The binder covered a largely nonpolar surface, formed by a short strand, its flanking loops and neighboring helices, on a glycosyl transferase family 1 domain-containing protein from unclassified Ignavibacteria. All structures and outcomes described here were computed, and none was measured.

Target sequence, possibly a single domain of the protein: MEYLSIADVCIAPDQPNGLNEYLTLIKVMEYMKAKKPFVSFDLKETRDLAKGSGLYADSLDDFIQKILKIIDDPQLAAKLGKEGKAIIENEYLWEHSEKKLLSLYTKLLQ

Starting design, a 64-residue minibinder: MDEELREELERLVEEALRAARRRGDSKGERSRRVTRILSVVIEAVEEGRYELAIKILSAFLRRL

The binder's second and third helices lay across target residues V9, I11, P13, L60, I67, L68 and I71, with the charged D8, D14, K27 and D72 nearby. Each candidate carried one mutation and was compared with the running best, initially the starting design.

## Candidate 1: I37H

Histidine replaced I37, which lay on the binder's second helix against target I71. The predicted effect was strongly negative. No reliable bound arrangement emerged, so the cause can only be inferred: a rigid, polar ring may fit poorly beside this nonpolar patch.

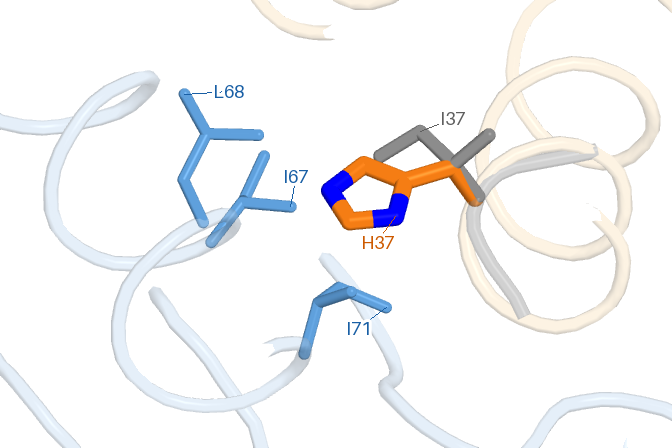
I37H near target I67, L68 and I71, with the variant laid onto the earlier design's pose, the old side chain gray, the new one orange and target residues blue. Only one of the repeated predictions is pictured each time, with dashes for its possible hydrogen bonds; the text follows the consensus of the predictions, so the two can differ.

## Candidate 2: I37A

The same isoleucine, resting on target I71, was shortened to alanine. This was predicted to be harmless, though no improvement. A37 only grazed I71, but binder F60 now reached that residue and may have compensated. Histidine's problem was therefore probably its shape or polarity, more than the loss of isoleucine.

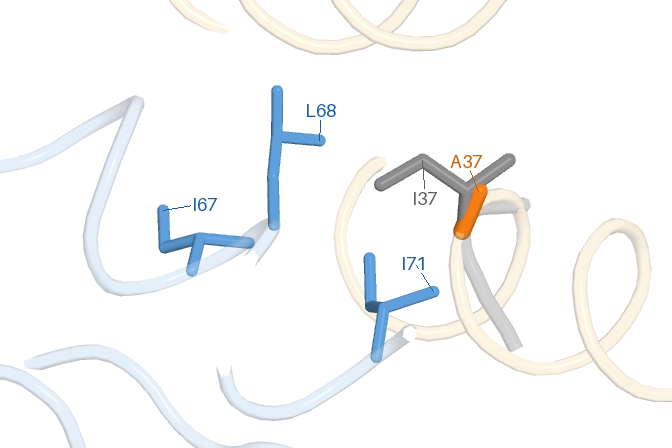
I37A beside target I67, L68 and I71.

## Candidate 3: E43K

Binder E43, on the second helix, touched target C10 and I11 and hydrogen-bonded to the I11 backbone and to Y31. Changing it to lysine was computed to be unfavorable. The complex could not be modelled with confidence. Lysine cannot accept hydrogen bonds as glutamate does, which may have mattered beside the strand.

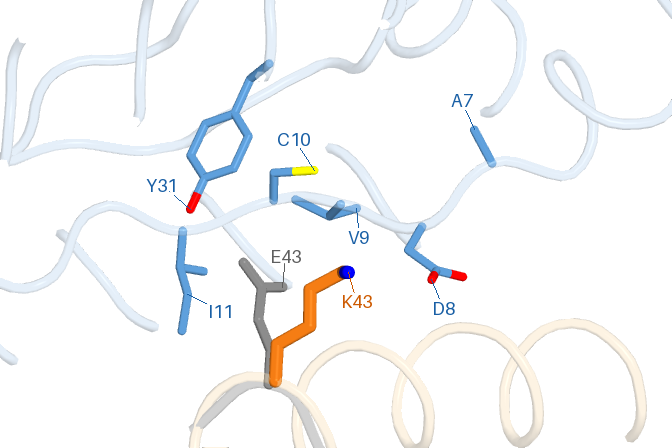
E43K with target A7, D8, V9, C10, I11 and Y31.

## Candidate 4: E46Y

Tyrosine took the place of E46, a second-helix residue that leaned on target Y3 and hydrogen-bonded to it. The modelled interaction was about as strong as before. Y46 still touched Y3, without the hydrogen bond, while binder V40, E43 and E47 gave up some contacts. The aromatic pairing apparently offered no net gain, and the starting design remained the running best.

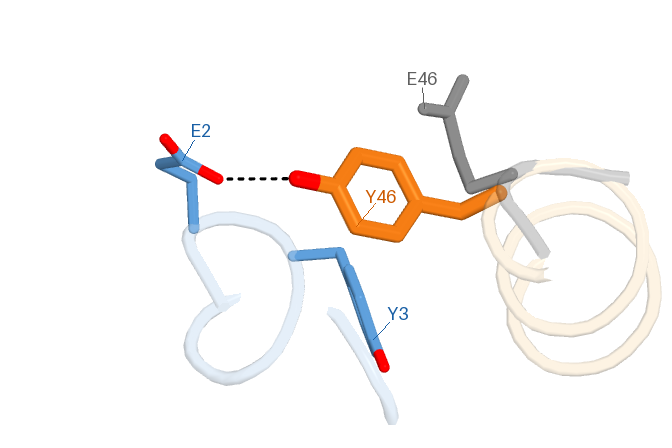
E46Y near target E2 and Y3.

## Candidate 5: E47M

Binder E47, late in the second helix, touched target P13 and formed a salt bridge with K27, but also sat near the like charge of D14. Its replacement by methionine was expected to enhance affinity greatly.

M47 nestled against target I11, P13 and K27. A flexible, uncharged side chain probably suited these nonpolar surfaces while removing the repulsion from D14. The gain came despite the loss of the salt bridge and of binder E43's hydrogen bond to Y31. This candidate became the running best.

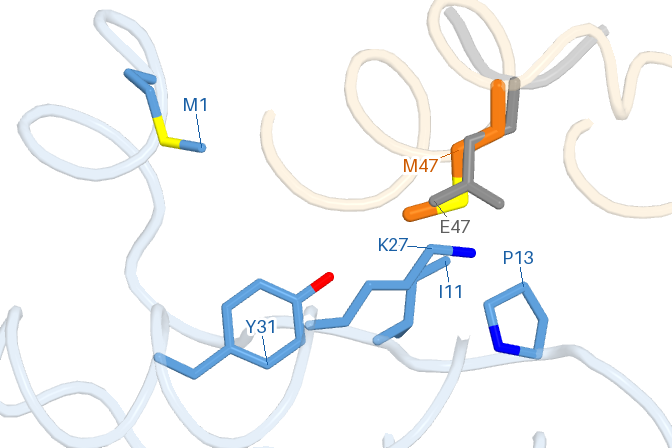
E47M among target M1, I11, P13, K27 and Y31.

## Candidate 6: V40Y

In the middle of the second helix, V40 fitted among target V9, I11 and I67. Tyrosine here was predicted to be very harmful, and the binder's placement became uncertain. A space that suited valine most likely had no room for a large aromatic ring.

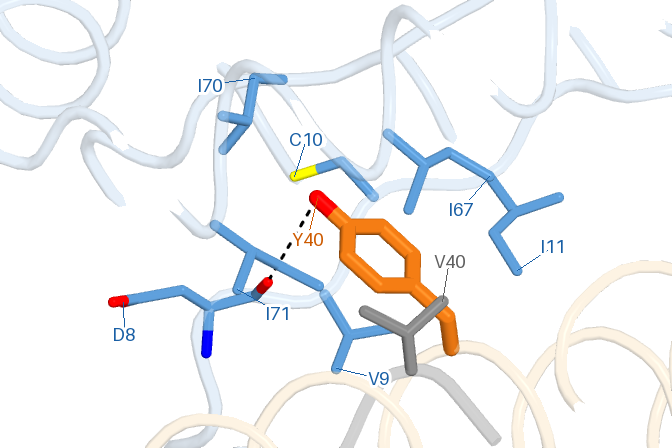
V40Y with target D8, V9, C10, I11, I67, I70 and I71.

## Candidate 7: R23P

Proline was substituted for R23, a binder loop residue with no lasting target contact. The computed effect was neutral. P23 also stayed clear of the target, and the loop seemingly tolerated proline's restricted backbone. The mutation was not retained.

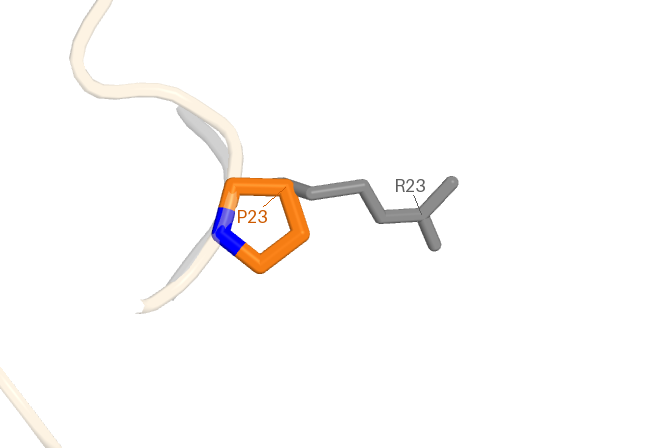
R23P, with no target residue close enough to be drawn.

## Candidate 8: R49I

R49, in the loop between the binder's second and third helices, lay against target P13 and hydrogen-bonded to its backbone. With isoleucine there, the modelled interaction got weaker. I49 still touched P13, but the hydrogen bond was gone and binder V40 lost contact with I11. A branched, nonpolar residue may have sat awkwardly in this loop.

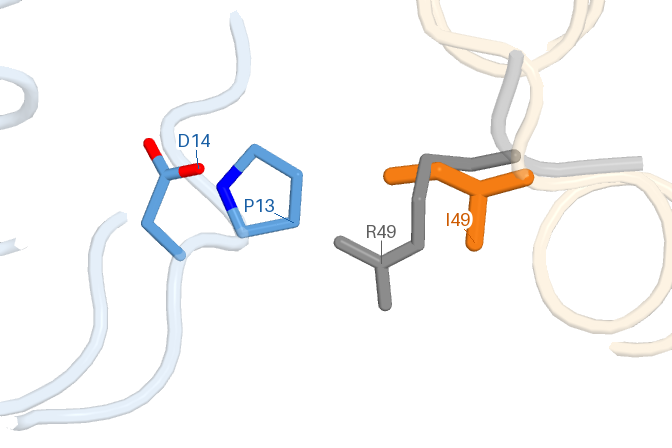
R49I beside target P13 and D14.

## Candidate 9: E43Q

Glutamine replaced binder E43, which still touched target C10 and I11 and bonded to the I11 backbone. The predicted effect was positive.

Q43 preserved those contacts and added a hydrogen bond to the backbone of V9. An amide can both donate and accept hydrogen bonds, whereas charged glutamate only accepts and lysine only donates. That dual ability plausibly matched the exposed backbone here. E43Q joined E47M in the running best.

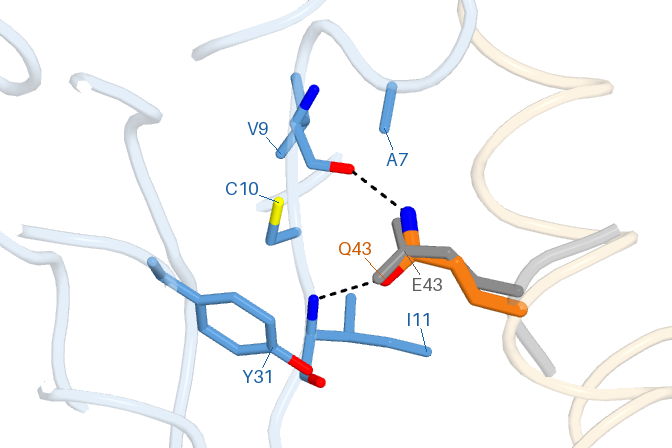
E43Q with target A7, V9, C10, I11 and Y31.

## Candidate 10: R63Y

Near the end of the third helix, binder R63 was hydrogen-bonded to target Q65. Exchanging it for tyrosine was expected to reduce affinity. Y63 merely brushed Q65 and L68, suggesting that the stiff ring could not reproduce arginine's long polar reach.

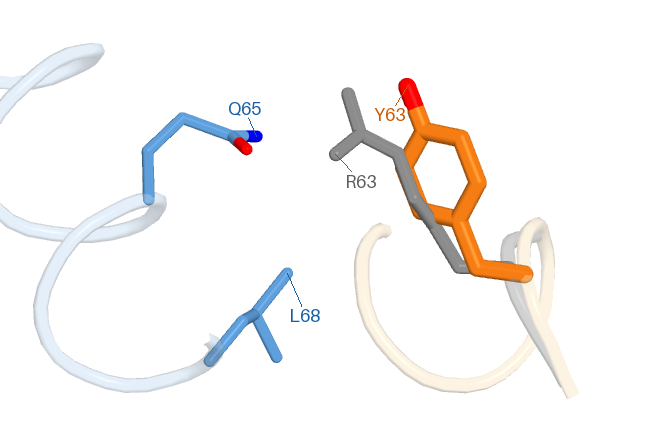
R63Y near target Q65 and L68.

## Candidate 11: L52D

Aspartate was introduced at L52, a third-helix residue in contact with target P13. This was computed to be highly unfavorable. D52 hardly reached P13 or L60, and a salt bridge gained between binder R49 and target D14 did not make up the difference. The likely cost was trading nonpolar cover for a short, charged group that prefers water.

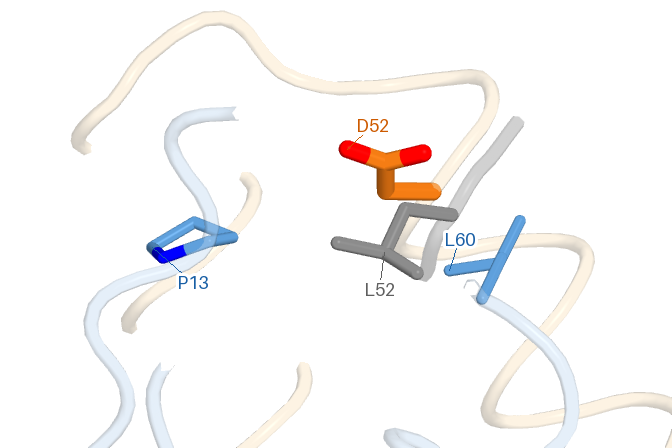
L52D beside target P13 and L60.

## Candidate 12: I56M

Binder I56, on the third helix against target I67, became methionine. The predicted effect was negative. M56 touched I64 instead of I67, so nonpolar character alone seemed insufficient. Isoleucine's compact, branched shape probably fitted the site better.

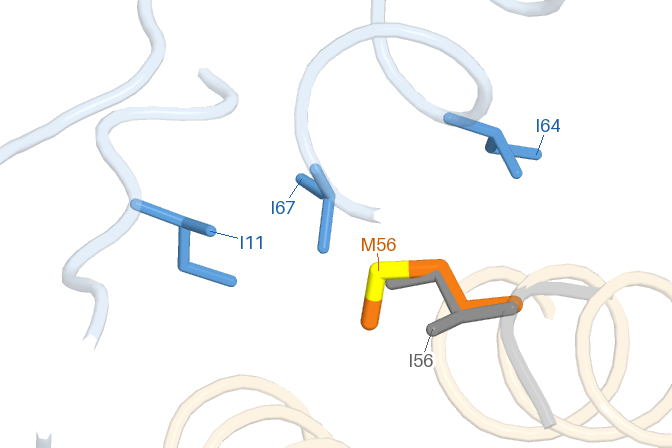
I56M among target I11, I64 and I67.

## Candidate 13: I42E

I42 sat on the binder's second helix without any persistent target contact. Glutamate in its place was predicted to be helpful. E42 made only a glancing contact with target Y3, so the contacts did not explain the gain. An exposed position may simply have suited a polar residue. The running best now carried I42E, E43Q and E47M.

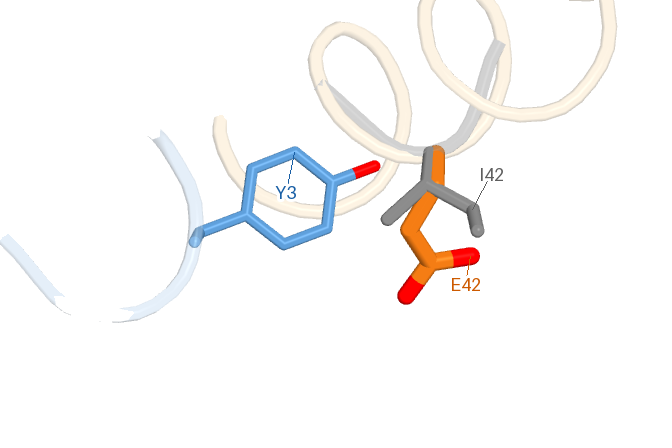
I42E near target Y3.

## Candidate 14: R49Q

Binder R49, which still bonded to the backbone of target P13, was changed to glutamine. Expected affinity stayed about the same, and arginine was kept. Q49 rested against P13 without the hydrogen bond. Since both glutamine and isoleucine lacked that bond, isoleucine's poorer result more likely reflected its branching or nonpolar character.

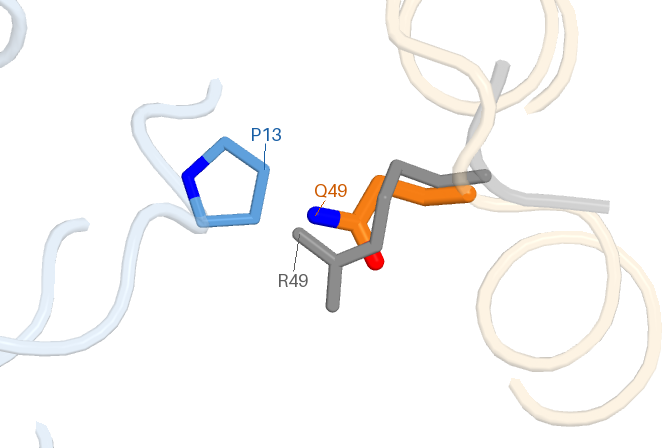
R49Q beside target P13.

## Candidate 15: R33Y

On the second helix, binder R33 touched target I71 and formed a salt bridge with D72. Tyrosine at this position made the modelled interaction much weaker. Y33 maintained contact with I71 but could not form the salt bridge, which pointed to the charge pair as arginine's main contribution.

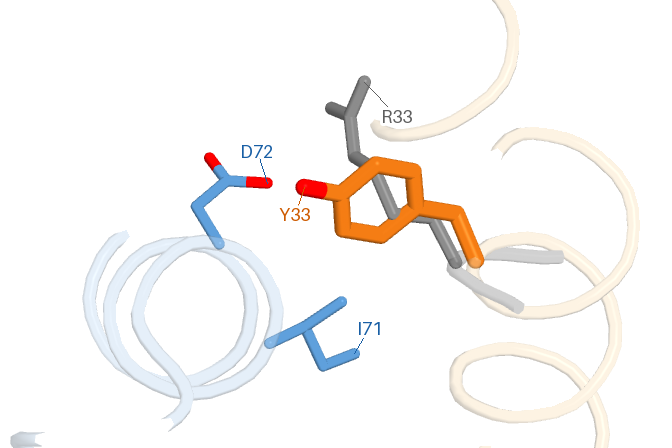
R33Y with target I71 and D72.

## Candidate 16: R36Y

One helical turn along, binder R36 lay against target D8 and I71, with a salt bridge to D8 and a hydrogen bond to the I71 backbone. Its mutation to tyrosine was computed to be unfavorable. Y36 touched both residues and hydrogen-bonded to D8, while binder R32 picked up a bond to the I71 backbone. These substitutes apparently fell short of arginine's charge pairing, and binder Q43 also lost contact with C10.

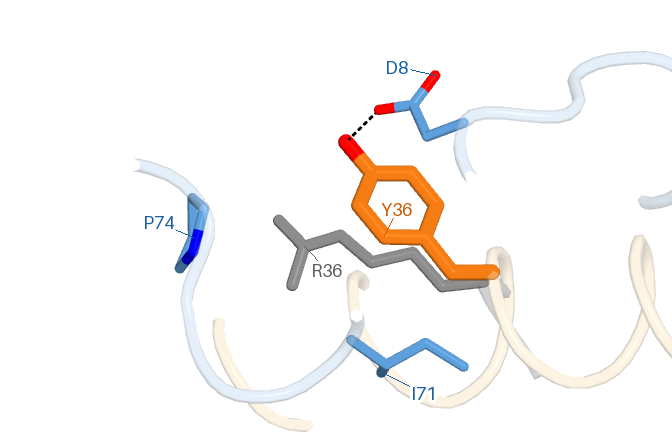
R36Y among target D8, I71 and P74.

## Candidate 17: F60M

Methionine replaced F60, which rested on target L68 from the binder's third helix. This was predicted to be harmful. M60 still met L68, and binder R33 and I37 gained contacts, but R36 lost its bond to the I71 backbone and V40 drew away from V9. The aromatic ring may have helped hold the two helices in position.

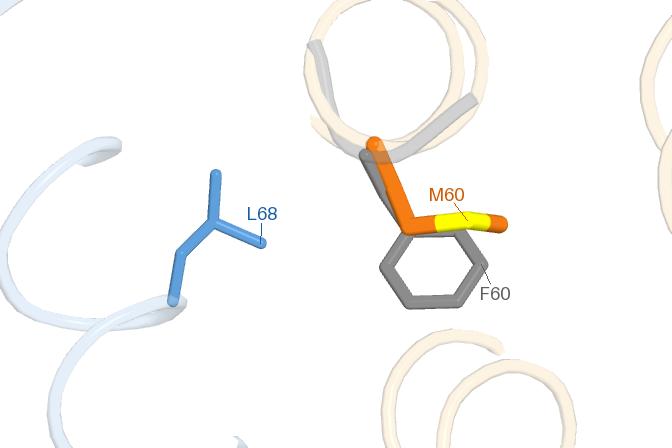
F60M beside target L68.

## What the target favors

The best design overall combined I42E, E43Q and E47M. Its interface was modelled with confidence, and its predicted binding was far stronger than that of the starting design.

Final design: MDEELREELERLVEEALRAARRRGDSKGERSRRVTRILSVVEQAVEMGRYELAIKILSAFLRRL

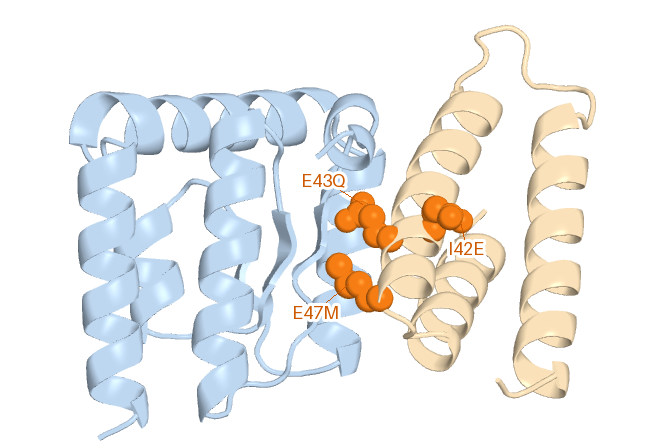
The whole final complex, with the target pale blue, the binder pale orange and the side chains that differ from the start as orange spheres.

The predictions favored a closely fitted nonpolar center: compact V40 against target V9, I11 and I67, branched I56 against I67, aromatic F60 against L68, and L52 and M47 around P13. Binder position 37 accepted either isoleucine or alanine beside I71.

Around that center, they favored polar groups matched to their partners. Binder R33 and R36 paired with target D72 and D8, and the neutral amide of Q43 bonded to the backbone of V9 and I11. In the final model, R63 reached target Q65, L68 and D72. Binder position 49 tolerated arginine or glutamine, positions 23 and 46 were indifferent to the changes tried, and glutamate was preferred at 42 for no clear structural reason.

The changes to avoid, according to these predictions, were bulky rings at binder positions 37 and 40, acidic residues at 47 and 52, lysine at 43, isoleucine at 49, methionine at 56 or 60, and tyrosine in place of the arginines at 33, 36 and 63.